Fitting a nanobody to a SnoaL-like protein

The surface this nanobody covers is a patch of helices and neighbouring loops on a SnoaL-like domain-containing protein from Cellvibrionales. It mixes aromatic side chains with small residues and charged groups.

Target: MSKEARDRKTLDDIYAAFFAGDFEKWMSYWDENSVVREAKTLPYGGVHKGPEEIRVLAEKMGGLYSEFKIDFDGVFGDDDKLVALGTCICTGRATGKSASFSFAEAWVFNNDKVVEVTAIYGDTALMNSIL

Starting nanobody: QVQLVESGGGLVQAGGSLKVSCAASGRGVSSFVMAWFRQAPGKEREFVSGINSNGITRYADSVKGRFTISRDNTKNTVSLQMDSLKPEDTAVYYCAALKGQFLPGLRPEYIDYWGQGTQVTVSS

The predicted pose of the binder on its target:
Amino acid sequence: MSKEARDRKTLDDIYAAFFAGDFEKWMSYWDENSVVREAKTLPYGGVHKGPEEIRVLAEKMGGLYSEFKIDFDGVFGDDDKLVALGTCICTGRATGKSASFSFAEAWVFNNDKVVEVTAIYGDTALMNSIL
Amino acid sequence: QVQLVESGGGLVQAGGSLKVSCAASGRGVSSFVMAWFRQAPGKEREFVSGINSNGITRYADSVKGRFTISRDNTKNTVSLQMDSLKPEDTAVYYCAALKGQFLPGLRPEYIDYWGQGTQVTVSS
């Protein structure tokens, strides 16, 4: 099995854990070298490194969104990087308002752990307006 | 529009067992995360256990292996079976409900609905 094939399986499992709400399993994919890059204008924007910062990030997102769904177009890439593309649909917990916008995440893996992921949203202004 | 009513609290000796239950009513409650929090006198309200609509469970480290959360969506109830009880488990236990699927084990400020609480007292 190629590195790309293993990484696609790992990514599928990460997204499955996220949508099931399986926080402990989702956390298992991050280690001290893992980096999450979120759009700077969001309340949780910037660079988050290591399991503790990533746990805080996830907890903050859960306080901001009551719903965060992705309708995937596909996952593309090779041994070096995978890019998931689709449409994000999210609902702000405080406002009850929902928004839909384009979504991309670029993923790099080492074995079964995430090296880095960069989240890219088509309309962060719209995202902020529902929070 | 969601109501949560706890029952089953009481006095039990250390090492004993007790089951607390929460009856939930309201639109969409079967899709919420349901959770138990507890508050001892003079302490902050703390997470005990949660279960989402997919059946995924979480437990605070202090109760893992001793407490079991379950839900019955046909009766809209969530229960917490508490075994091997210790005096430090003494608290008011609150049923809680949260829209969404993510964040069992999170802070009280994220909870959408609270019950009135039921007292659990564990004597030494």

Numbering runs sequentially along each chain, without an antibody scheme. Every structure here, and every gain, loss or tie in binding, is a computational estimate rather than a measurement.

At the start, the binder's CDR2 loop meets target A20, D22 and F23, while CDR3 reaches target F18, A58, G63 and R93. Each design is made from the best so far, the baseline, and compared with it.

Carrying I56K+L98R, the nanobody is probably a much stronger binder than the starting design. In CDR2, I56 simply rests against target D22, whereas lysine forms a salt bridge with it and also touches target G21. In CDR3, R98 lies against target R93 as leucine did, despite their like charges. Binder G105 gains a backbone hydrogen bond to target E59, while framework K64 loses its salt bridge to target E24. The new charge pair may help, but neither substitution is tested alone. Both carry forward.

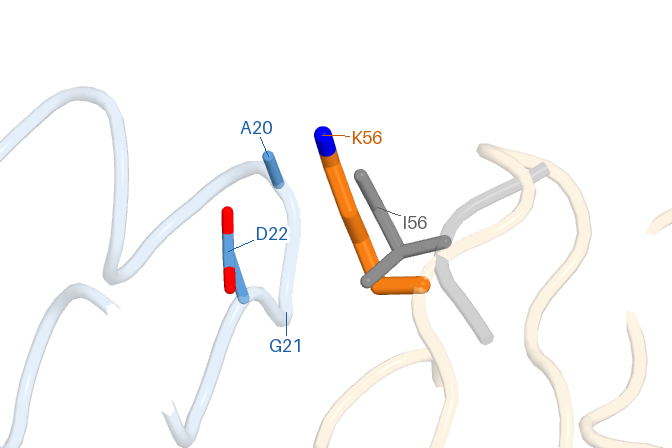
I56K beside target A20, G21 and D22, with the old side chain gray, the new one orange and target residues blue. In every panel, a dashed line is a polar contact in that particular model; some don't hold up in repeat predictions, and the text doesn't count them.

One would expect the P104F+R107D variant to bind far more tightly than the baseline. Proline at CDR3 position 104 contacts target F23, A58 and E59, and phenylalanine extends that reach to W26 and M27. Position 107 has no stable contact before or after, so the larger ring filling a hydrophobic patch is the likelier explanation. The binder's K64 salt bridge also returns, and this design becomes the baseline.

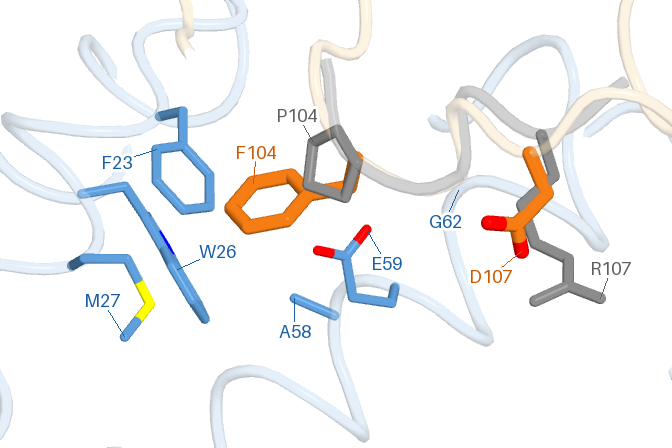
P104F+R107D with target F23, W26, M27, A58 and E59.

If the binder takes on N52Y+G105Y, its engagement with the target will likely be severely impaired. In the baseline, CDR2's N52 hydrogen bonds to the backbone of target A20, and the G105 backbone bonds to target E59. Bulky tyrosines may not fit these close approaches, but the variant cannot be placed reliably enough to tell. The baseline stays.

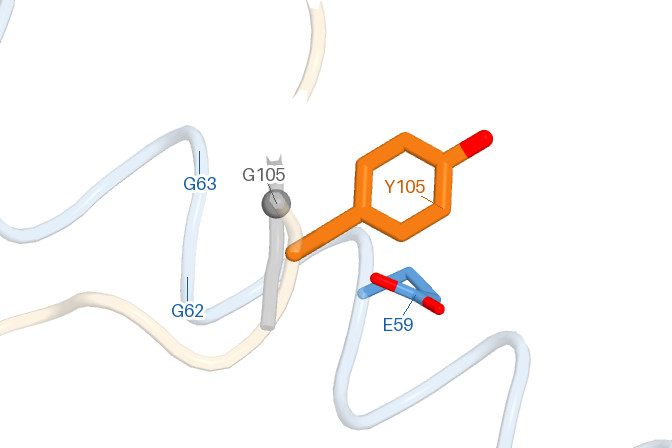
G105Y, overlaid on the baseline pose, near target E59, G62 and G63.

When Q101D+L103W is introduced, predicted binding declines sharply. Both original CDR3 residues only graze the surface around target G21. Tryptophan now hydrogen bonds to that glycine's backbone, and D101 pairs backbones with target S66, but brings its negative charge near target E67. Binder F104 and G105 also lose their contacts with target E59. Repulsion and those losses may outweigh the new bonds, and neither substitution is kept.

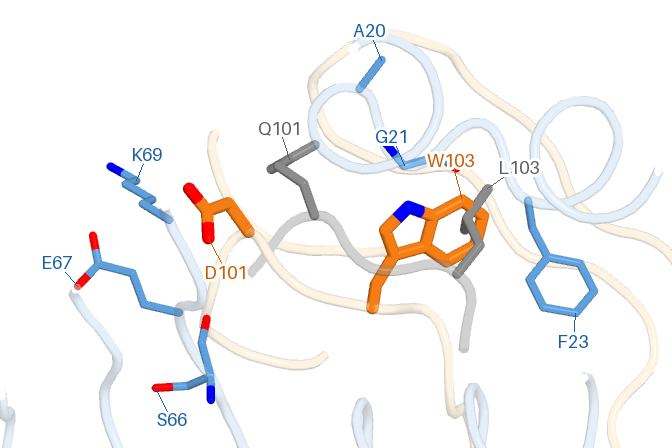
Q101D+L103W with target G21, F23, S66 and E67.

Swapped into the baseline, R58T+F102Q+L103S is expected to weaken binding greatly. CDR2's R58 had lain against target F23 and formed a salt bridge with target E59, F102 had contacted target F18 and F68, and L103 had only brushed the surface. The polar replacements plausibly give up too much packing and charge pairing, though no dependable pose emerges. All are dropped.

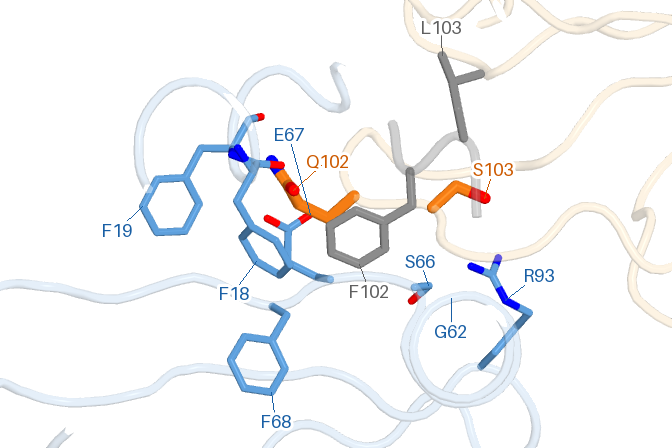
F102Q+L103S, overlaid on the baseline pose, near target F18, F19 and F68.

Modelled in complex with the target, the K56I+Q101M+F102S variant appears to be a much stronger binder. Position 56 returns to isoleucine, touching target D22 without a salt bridge. M101 settles against target A20, while S102 gives up the ring's contacts with target F18 and F68.

The binder also shifts. Its Y59 backbone bonds to target E24, L103 pairs backbones with target G21, and F104 reaches target F18 while leaving M27 and E59. Binder N54 loses its bond to target A20. A smaller residue at 102 may let F104 seat better, though the substitutions cannot be credited separately. This is the new baseline.

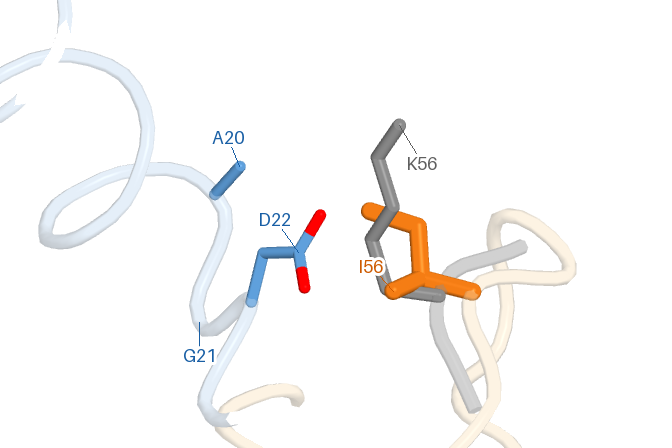
K56I beside target A20, G21 and D22.

With R98L+S102F+L103G, the nanobody is probably a far weaker binder. L98 keeps little of arginine's contact with target R93. The pose moves, and F102 lies against target F18, F23, W26 and A58, the patch F104 uses in the baseline. G103 loses leucine's backbone bond to target G21, and binder M101 leaves target A20. Competing rings and a more flexible loop could both contribute. The baseline is unchanged.

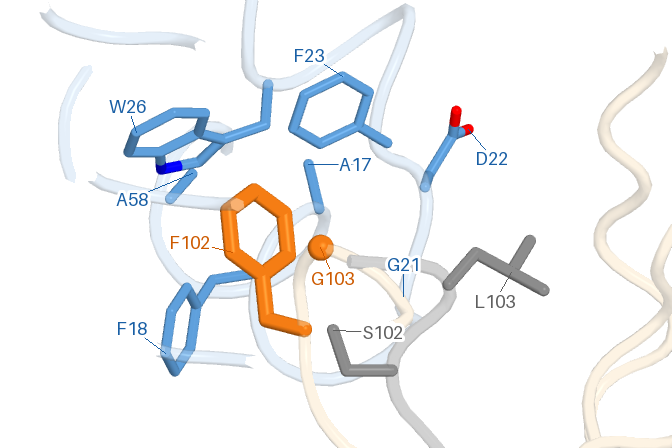
S102F+L103G with target F18, G21, F23, W26 and A58, the old binder overlaid on the new pose.

The L106W+D107N variant would be expected to bind much more weakly. In the baseline's shifted pose, both CDR3 positions hydrogen bond to target E59 through their backbones, and neither replacement holds a lasting contact. Since any residue has a backbone, the loss suggests a change in loop shape, perhaps to accommodate tryptophan. The pair is discarded.

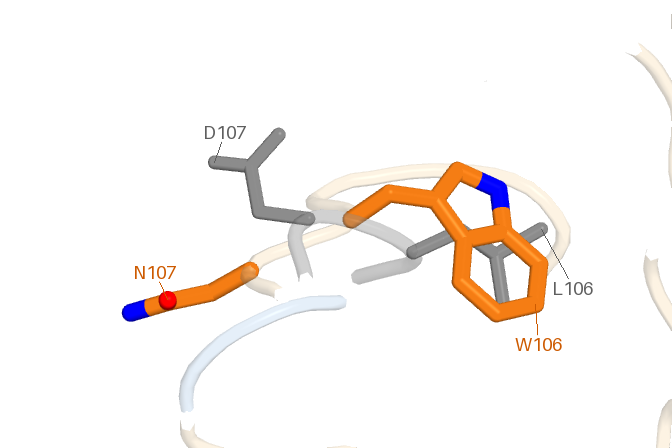
L106W+D107N, the old binder overlaid on the new pose, with no target residue near enough to draw.

If the binder takes on L103V+D107E+Y110H, its engagement will likely suffer badly. The original residues contact target G21, E59 and G63, respectively. Even the conservative substitutions alter branching or length and might disturb CDR3, but the modelled placement is too uncertain to explain the result. The baseline stands.

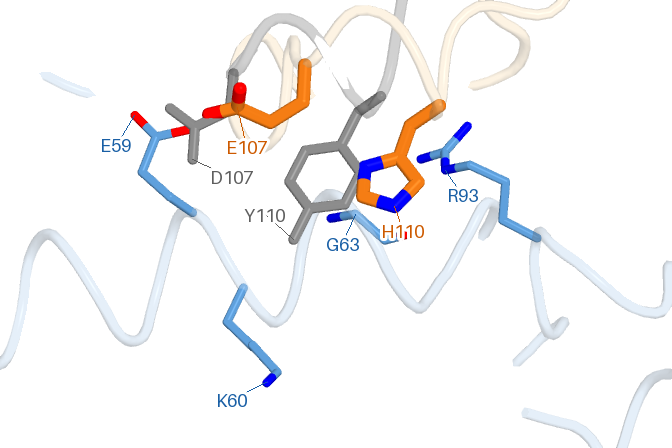
D107E+Y110H with target E59, K60, G63 and R93.

When R98E+L103E+Y110H enters the baseline, computed binding falls steeply. Glutamate at 98 looks like a natural partner for target R93, but no trustworthy pose shows such a pair. The design also puts a charge where L103 meets target G21 and again replaces the tyrosine lying on target G63. Any of these could be responsible, and none is kept.

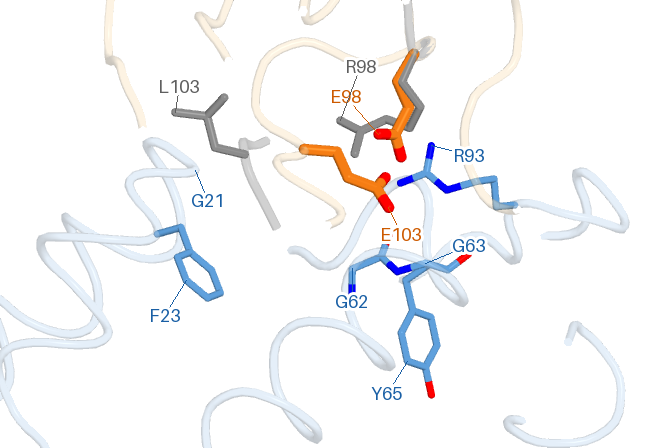
R98E+L103E, overlaid on the baseline pose, near target G21, F23, G63 and R93.

Swapping in R98K+S102Q+F104V greatly impairs predicted binding. K98 stays against target R93 and adds a hydrogen bond to the backbone of target G62, while Q102 gains one to the backbone of target F18. Valine, however, loses phenylalanine's contacts with target F18, G21 and W26, and binder L103 loses its backbone bond. The added polar contacts apparently cannot compensate, so the baseline remains.

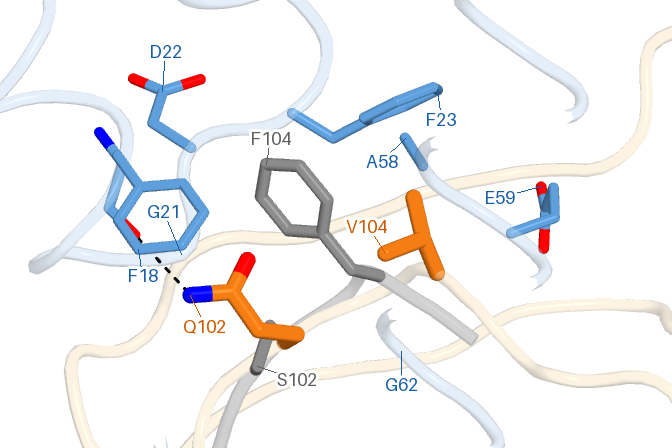
S102Q+F104V with target F18, G21, F23, A58 and E59.

Modelled with the target, F104I+G105E seems a far weaker binder. Isoleucine is hydrophobic but lacks the broad ring that meets the target's aromatic residues, and glutamate adds bulk and negative charge where glycine bonds to acidic target E59. Both explanations are tentative because the variant finds no convincing placement. It is set aside.

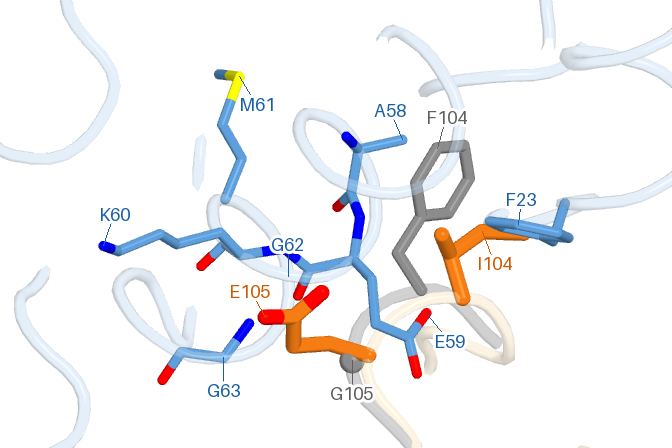
F104I+G105E, overlaid on the baseline pose, near target F23, A58, E59 and G62.

Carrying K99H+D107S, the nanobody probably binds about as well as the baseline. The backbone bonds from K99 to target R93 and from D107 to target E59 give way to glancing contacts. These bonds may be dispensable, or removing aspartate's charge beside E59 may offset their loss. With no clear gain, the baseline is retained.

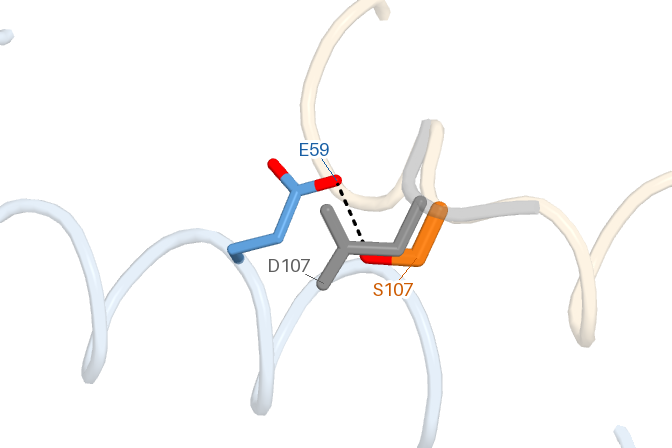
D107S beside target E59.

One would expect S102T+F104S to bind far less tightly. Threonine at 102, like serine, only skims the target. S104 hydrogen bonds to the backbone of target A58 and still touches target F23, but no longer reaches F18, G21 or W26. Binder Y59, M101 and L106 lose contacts too, suggesting that the ring helps position the wider interface. Neither substitution carries forward.

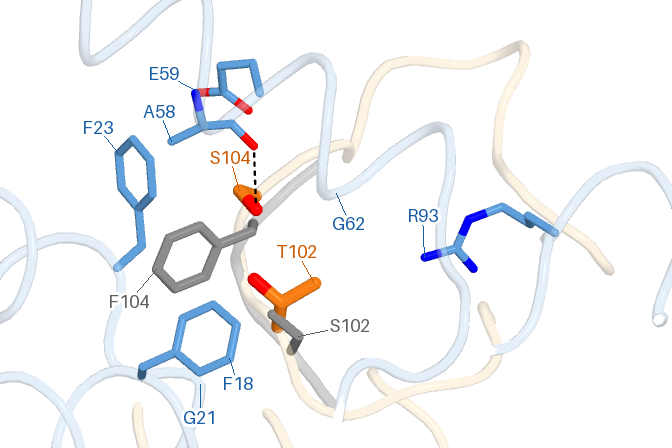
S102T+F104S with target F18, G21, F23, A58 and E59.

If the binder takes on I56V+F104Y+D107Y, its hold on the target will likely be much reduced. V56 still touches target D22, while Y107 rests on target E59 without aspartate's backbone bond. Y104 trades target F18, G21 and W26 for M27 and E59, perhaps because its hydroxyl is poorly suited to the hydrophobic patch. The baseline stays.

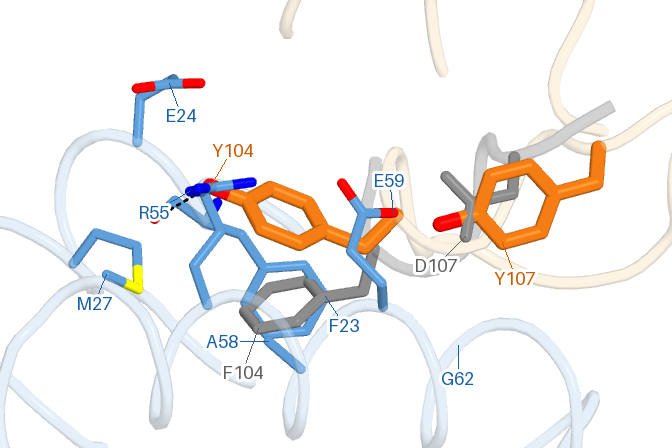
F104Y+D107Y with target F23, M27, A58 and E59.

When I56W+K99N is introduced, predicted binding drops markedly. Tryptophan keeps isoleucine's contact with target D22 and adds target A20, while N99 preserves the backbone bond to target R93. These contacts do not account for the decline, and the pair is not adopted.

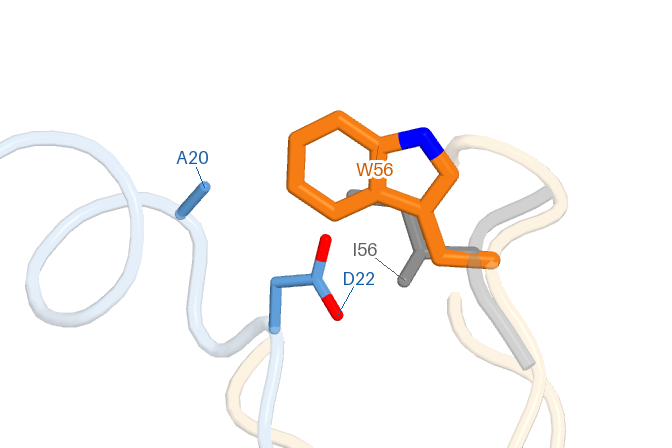
I56W beside target A20 and D22.

The best design overall is the one produced by K56I+Q101M+F102S. It differs from the start by L98R+Q101M+F102S+P104F+R107D, all in CDR3, and is predicted to bind far better, with a confidently modelled interface.

Final nanobody: QVQLVESGGGLVQAGGSLKVSCAASGRGVSSFVMAWFRQAPGKEREFVSGINSNGITRYADSVKGRFTISRDNTKNTVSLQMDSLKPEDTAVYYCAARKGMSLFGLDPEYIDYWGQGTQVTVSS

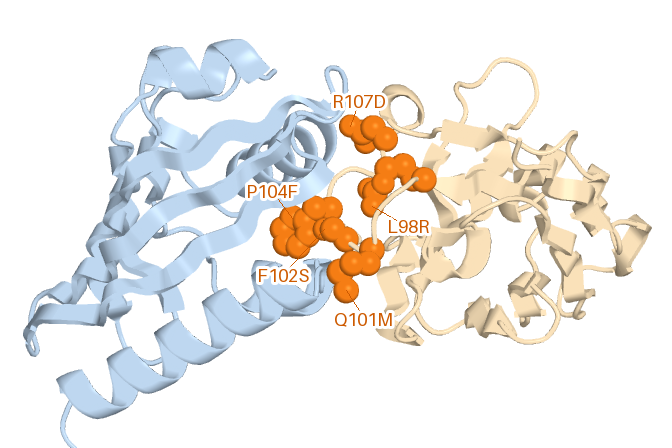
The whole final complex, with the target pale blue, the binder pale orange and side chains that differ from the start as orange spheres.

The predictions favor phenylalanine at binder position 104, set against target F18, G21, F23, W26 and A58, with a small serine at 102 and methionine at 101 on target A20. They also favor a loop shape that lets L103 pair backbones with target G21 and lets G105 and L106 offer their backbones to target E59. Around this core, binder I56, R98 and Y110 rest on target D22, R93 and G63, while the positive charges of binder R58 and K64 pair with target E59 and E24. Positions 99 and 107 appear to allow some variation.

The predictions disfavor designs that shrink the ring at 104 or add a hydroxyl to it, replace leucine at 103, or put more bulk at 105 or 106, although each of those changes comes bundled with others. On this surface, extra hydrogen bonds seem a poor trade for a well-seated phenylalanine and the backbone contacts around it.